User: The target is a CopG family ribbon-helix-helix protein from the TACK group.

Target sequence: MIMKTTEVVSARLPKERVRLLEKIAKEEKVDKSTILDRALEHYMREWRLKKAIESYREGMVTLSRAAEIAGVSVWEMIDILAQRKIQSQYDVEDLEEDLKALIHEETE

Starting binder: SREHLHRAASEIAIDIYYNIKIHGVPVNEEIASIFNAAKSQVKNGGDPKDALEKLKSVAKMLVEEAKGKPRAQRLLRAIISAIEIATQ

Computed backbone of the complex, before any changes:
């Protein structure tokens, strides 16, 4: 039994957008489906970043987990949060406790 | 162990960077140079004790730069203490 790895999605698009899609595909020498997949991938990356930031602001995920959701490094996530002036409800005392737990762990 | 020290160095480097970027602790050229050297050691598998000593030096300098930011100073002092314990 062979499992399919792809599925079909159908959409009606404005004629102007379809014409531009065809022009882009021709210039880049790829199918229209390739262009659509790239566009969808970009949108999904932006959506993941939005969700990661929302969850982090609400204190639902750690910084490390937010970076994982967004698909970026922790260093990049810090830069993004700083640029957008985003703070979590996680406070200094919680971080201090986490640091002590991390250091204490090595004695095992 | 070397593995535990490497993990501590990595986490501490991230926490220092968070303090700089999110709490806005000023960074001069000397601090940046030492921090970048430590960050490179952590990323490239350098000696974790040496990296932690650099990070301790950075944290001590940042405490002085963080005047007027008592939460940032408290975090930086906790980092210094954790490094001292880990590198004994």
């Amino acid at each position: 039994m062979i499992m399919k790895t792809t599925e079909v999605v159908s959409a009606r698009l404005p004629k102007e957008r379809v014409r531009l899609l065809e022009k882009i595909a021709k210039e880049e020498k790829v199918d229209k489906s390739t262009i659509l997949d790239r566009a969808l991938e970009h949108y999904m990356r932006e959506w993941r970043l939005k969700k990661a930031i929302e969850s982090y602001r609400e204190g639902m995920v750690t910084l490390s987990r937010a970076a994982e959701i967004a698909g970026v490094s922790v260093w990049e996530m810090i830069d993004i949060l700083a640029q957008r002036k985003i703070q979590s409800q996680y406070d200094v005392e919680d971080l201090e406790e986490d640091l002590k737990a991390l250091i204490h762990e090595e004695t095992e | 162990s070397r593995e535990h020290l490497h993990r501590a160095a990595s986490e501490i480097a991230i926490d220092i960077y968070y303090n700089i970027k999110i709490h806005g602790v000023p960074v001069n050229e000397e601090i940046a140079s030492i921090f970048n050297a430590a960050k490179s050691q952590v990323k490239n598998g350098g000696d974790p004790k040496d990296a932690l000593e650099k990070l301790k030096s950075v944290a001590k300098m940042l405490v002085e730069e963080a005047k007027g930011k008592p939460r940032a100073q408290r975090l930086l002092r906790a980092i210094i203490s954790a490094i001292e314990i880990a590198t004994q």

Reply: All structures and binding outcomes here are computed predictions, not measurements.

User: What do E11K and Y17E do to the binder?

Reply: Predicted affinity falls, so the start remains the running best. Originally, the binder's E11 rests against the target's L102, while its Y17 lies against W75, I78 and D79 and hydrogen bonds to D79. The variant cannot be placed reliably on the target. Swapping a ring for an acid beside D79 may hurt, but neither change is isolated.

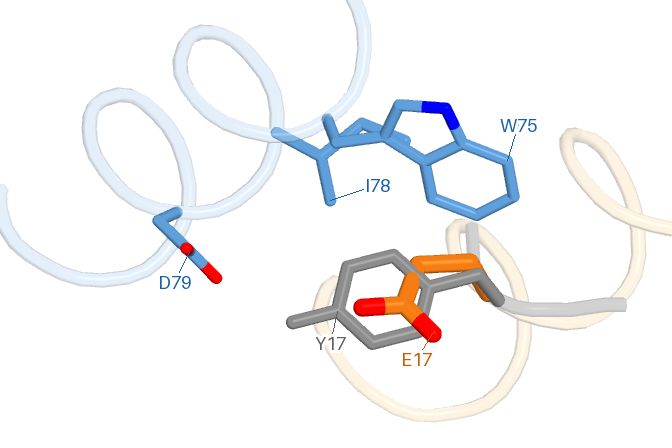
Y17E near the target's W75, I78 and D79, with the old side chain gray, the new one orange and target residues blue. Here and below, any dashes link polar atoms that lie close in one sampled model; only those that persist from model to model count as bonds in the text.

User: What about E11L alone?

Reply: It gives a predicted loss and is dropped. Leucine might seem a natural partner for the target's L102, but no dependable bound structure emerges, so contacts cannot explain the result.

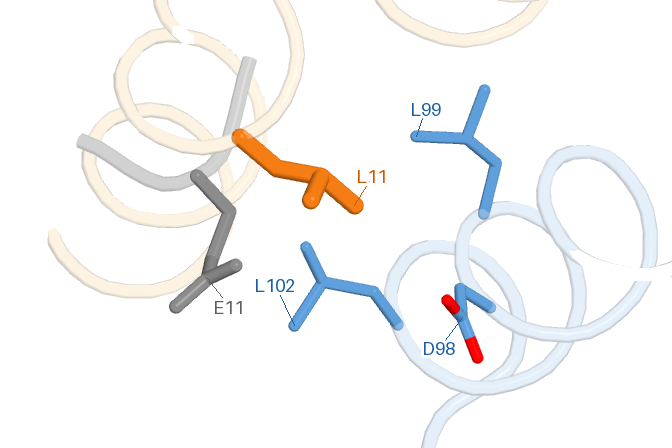
E11L beside the target's D98, L99 and L102.

User: How do K43E and R71K fare?

Reply: Predicted affinity rises, and both enter the running best. Binder position 43, in helix 2, goes from no stable contact to grazing the target's W75. In helix 4, K71 only brushes the target's V92, where arginine packed. The binder's A13 and A86 also lose touch with the target's W75 and I103, respectively. These contacts do not account for the gain.

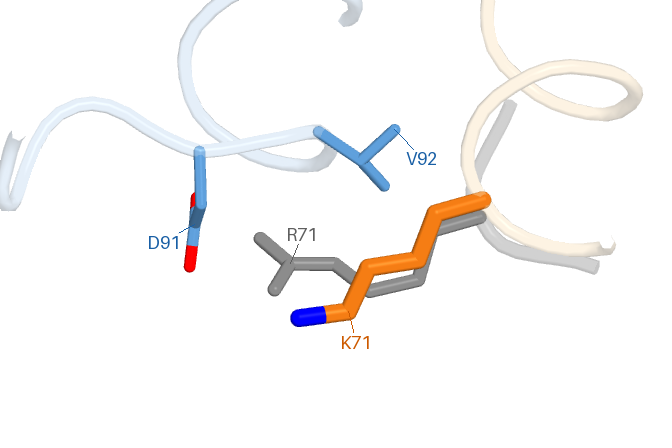
R71K near the target's D91 and V92.

User: And N19V with A86L?

Reply: The pair brings a predicted gain and is carried forward. In binder helix 4, L86 reaches the target's E106, where alanine had no lasting contact. Position 19 stays off the target, and the binder's Y18 loses its hydrogen bond to the target's Y56. Leucine's longer reach plausibly helps, though V19 could contribute too.

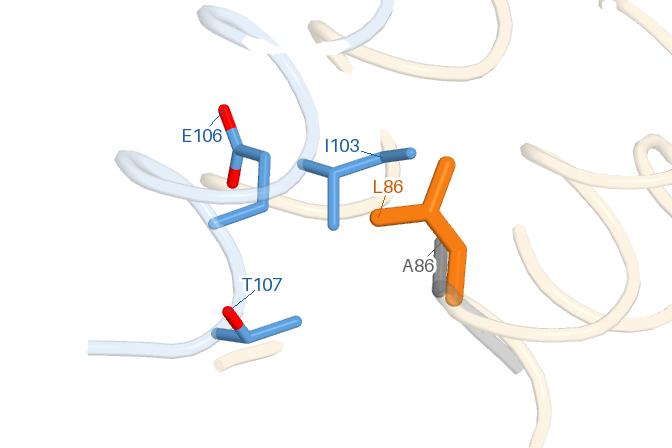
A86L with the target's I103, E106 and T107.

User: What happens with R7K and E11Y?

Reply: Predicted affinity falls, and neither is kept. In binder helix 1, R7 forms salt bridges with the target's E105 and E106, whereas K7 holds only E105. Y11 meets the target's L102 as glutamate did, but the binder's I12 loses that contact, perhaps displaced by the bulky ring.

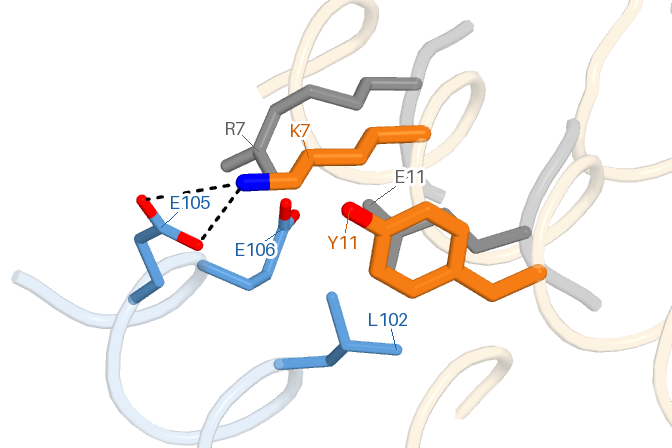
R7K and E11Y near the target's L102, E105 and E106.

User: And R7K by itself?

Reply: Predicted affinity holds about level, so R7 stays. Lysine again keeps the salt bridge to the target's E105 and gives up E106. That appears to cost little, pointing to E11Y as the likely liability in the previous round.

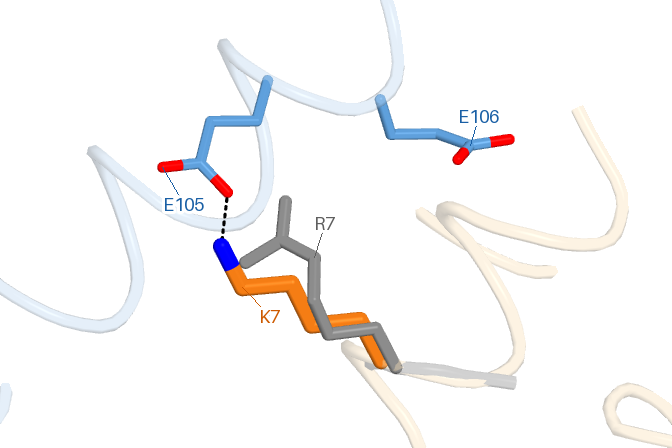
R7K beside the target's E105 and E106.

User: What does E65K do?

Reply: There is essentially no predicted difference, and it is not adopted. This position in binder helix 3 has no persistent target contact with either charge, which probably explains the tolerance.

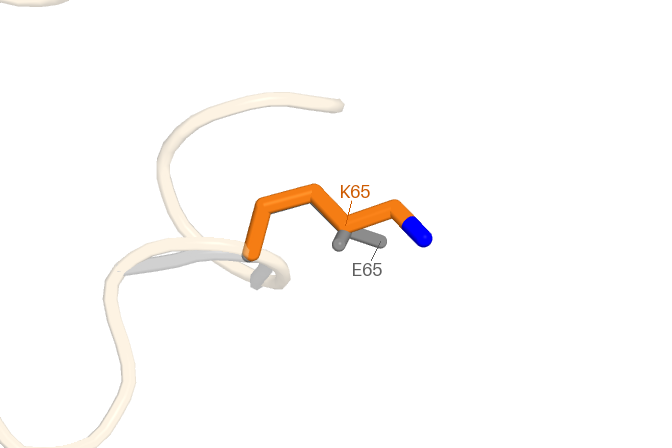
E65K, with no target residue close enough to draw.

User: How about H4R with L86H?

Reply: The predicted loss is large, and the running best stands. Binder position 4 trades packing against the target's E106 for a salt bridge to E105. Position 86 also leaves E106, moving to the target's I103, and the binder's I12 loses the target's L102. The new charge pair apparently cannot repay the disturbed packing, though either change could be responsible.

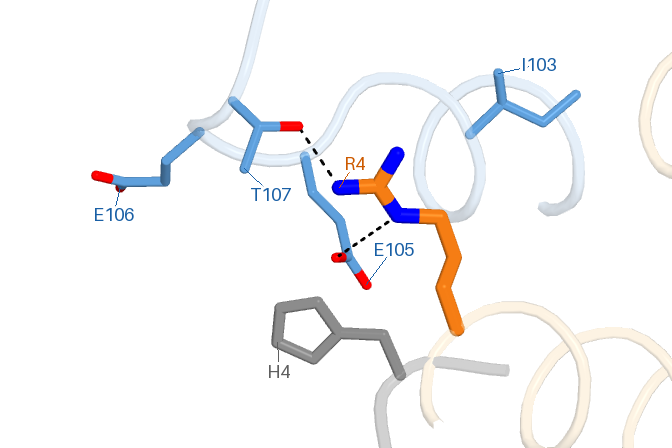
H4R among the target's I103, E105, E106 and T107.

User: What comes of L75V?

Reply: Predicted affinity is about the same, and L75 remains. Both side chains sit in binder helix 4 against the target's V92 and L95, so a smaller hydrophobic residue seems sufficient for this patch.

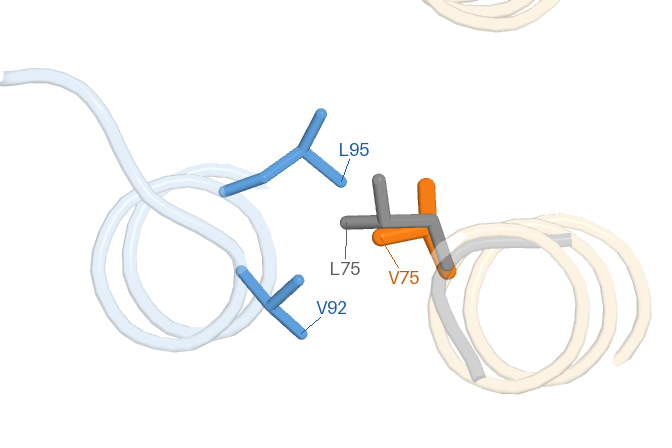
L75V against the target's V92 and L95.

User: And K71H with R74K?

Reply: The prediction is a tie, so neither is retained. Binder position 71 shifts from the target's V92 to D91. K74 still touches V92 but lacks arginine's salt bridges to the target's E93 and E96. Elsewhere, the binder's Y18 regains its hydrogen bond to Y56, its I79 meets L95, and its A82 leaves I103. These shifts may cancel, or the bridges may be worth little.

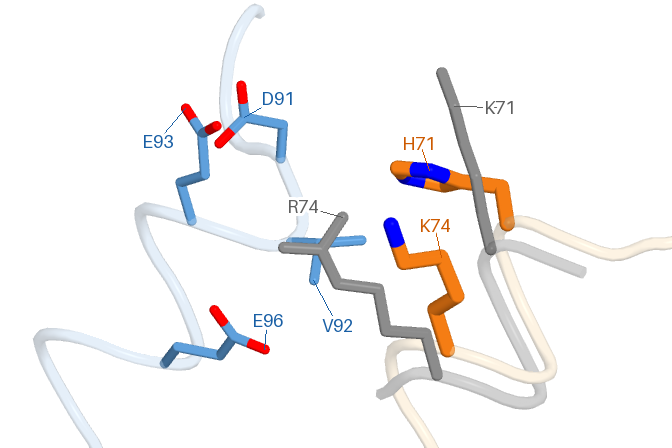
R74K and K71H near the target's D91, V92, E93 and E96.

User: What about A82S?

Reply: Predicted affinity falls, so alanine stays. In binder helix 4, A82 nestles against the target's L99 and I103, while serine keeps only I103. A polar hydroxyl is probably a poor match for these hydrophobic neighbours.

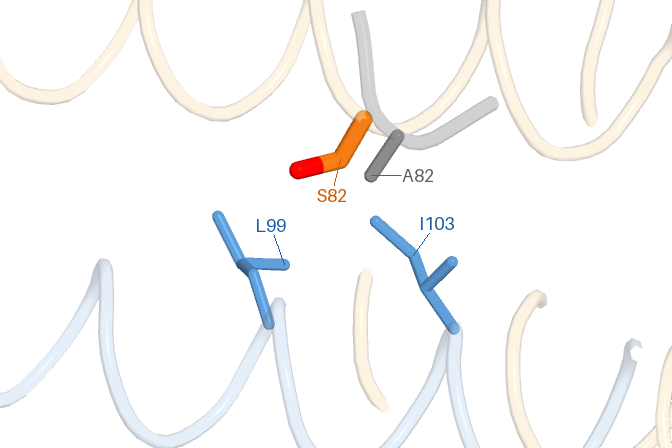
A82S beside the target's L99 and I103.

User: How does R74Y fare?

Reply: It yields a predicted gain and joins the running best. Tyrosine gives up the salt bridges to the target's E93 and E96, keeps V92, and both lies against and hydrogen bonds to E96. A broad ring with a polar tip seems to suit this partly hydrophobic, partly acidic surface. Meanwhile, the binder's H4 gains contact with the target's E105, and its E11 and D15 come near the target's similarly charged D98.

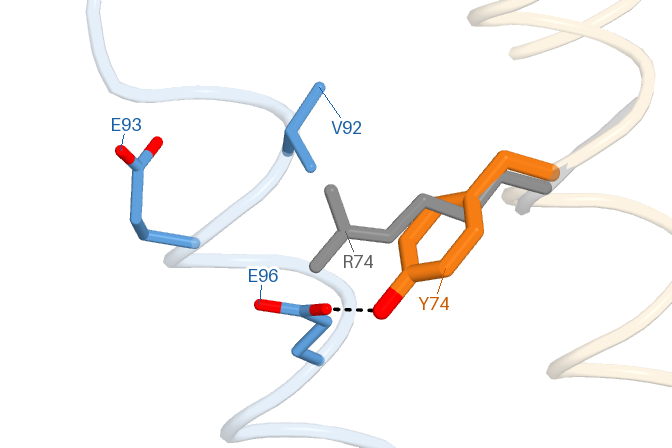
R74Y with the target's V92, E93 and E96.

User: What does A8R do?

Reply: Predicted affinity falls sharply, and A8 is kept. This alanine in binder helix 1 sits against the target's L102. Arginine preserves that contact and adds a salt bridge to E105, but the binder's I12 loses L102 and its H4 loses E105. Crowding is a likely cause. The loss comes even though the binder's E11 moves away from D98 and its Y18 gains a hydrogen bond to the target's Y90 backbone.

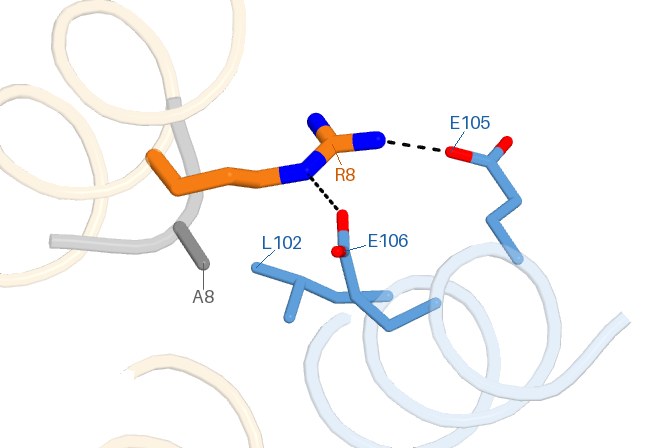
A8R near the target's L102, E105 and E106.

User: And E11K with Y74R?

Reply: This round ends in a predicted loss, and both are discarded. K11 still touches the target's L102, and the binder's close like-charge pairings with D98 disappear. R74 keeps the target's V92 but replaces the ring's contacts on E96 with a salt bridge. The binder's I22 gains I78, while its A82 loses L99. Undoing the favorable tyrosine could explain the loss, leaving lysine's own effect uncertain.

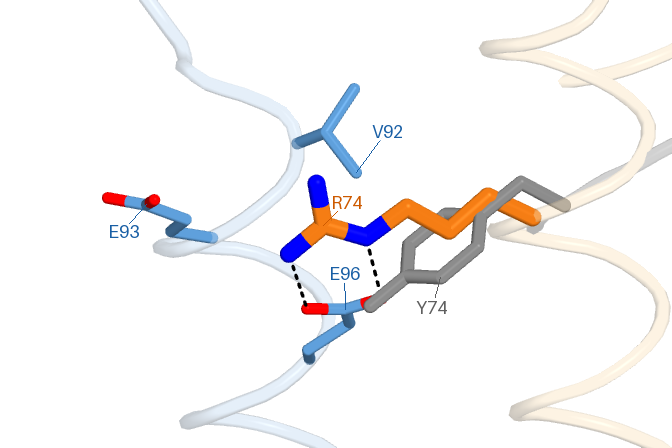
Y74R beside the target's V92, E93 and E96.

User: What does R7K do on this running best?

Reply: It leaves predicted affinity roughly unchanged, and R7 remains. Both residues form a salt bridge with the target's E105, so either positive side chain appears adequate.

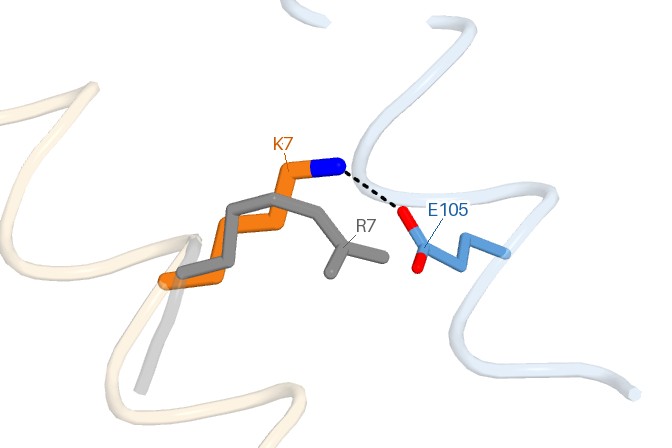
R7K next to the target's E105.

User: How about E11V?

Reply: Predicted affinity holds steady, so E11 stays. Valine keeps the contact with the target's L102 and removes a negative charge near D98, suggesting that this repulsion matters little. Leucine brought a loss here, but in an earlier design, so the two are not directly comparable.

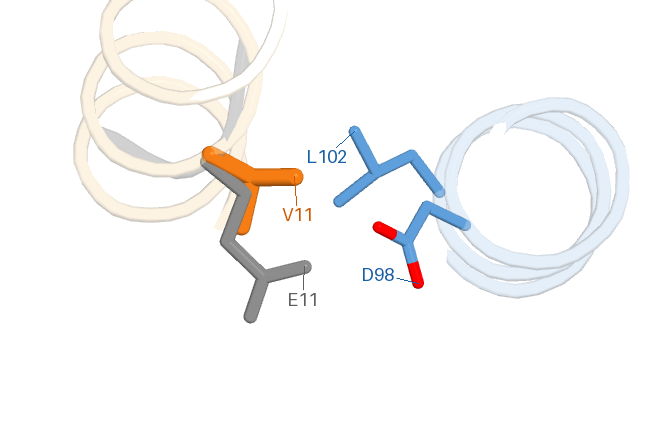
E11V near the target's D98 and L102.

User: Which design is best overall, and what does this target want?

Reply: The best carries N19V, K43E, R71K, R74Y and A86L, with a large predicted gain over the start and a confidently modelled interface.

Final binder: SREHLHRAASEIAIDIYYVIKIHGVPVNEEIASIFNAAKSQVENGGDPKDALEKLKSVAKMLVEEAKGKPKAQYLLRAIISAIEILTQ

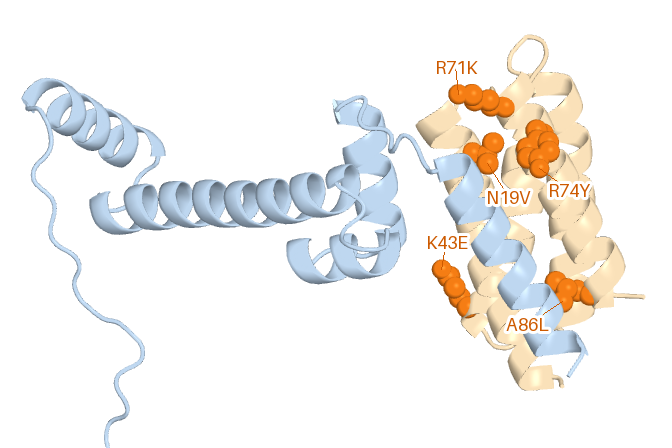
The whole final complex, with the target pale blue, the binder pale orange and side chains that differ from the start as orange spheres.

The predictions favor hydrophobic packing along binder helices 1 and 4, edged with polar contacts. The binder's I14, Y17, Y18, K21 and I22 cover the target's surface around W75, I78 and A82, joined at W75 by F35 and K39 from helix 2. Y17 and K21 also engage the target's D79. This patch is supported by modelled contacts, as none of these residues is changed alone.

Elsewhere, the predictions favor small alanines at binder positions 8 and 82, against the target's L102, L99 and I103, and tyrosine at 74, against V92 and E96. Leucine or valine serves at 75, and arginine or lysine at 7. Leucine at 86 looks useful, though its evidence comes from paired changes.

They disfavor arginine at 8, serine at 82, leucine and probably tyrosine at 11, and the pairs H4R with L86H and E11K with Y17E. Above all, they argue against adding a salt bridge at the expense of close packing.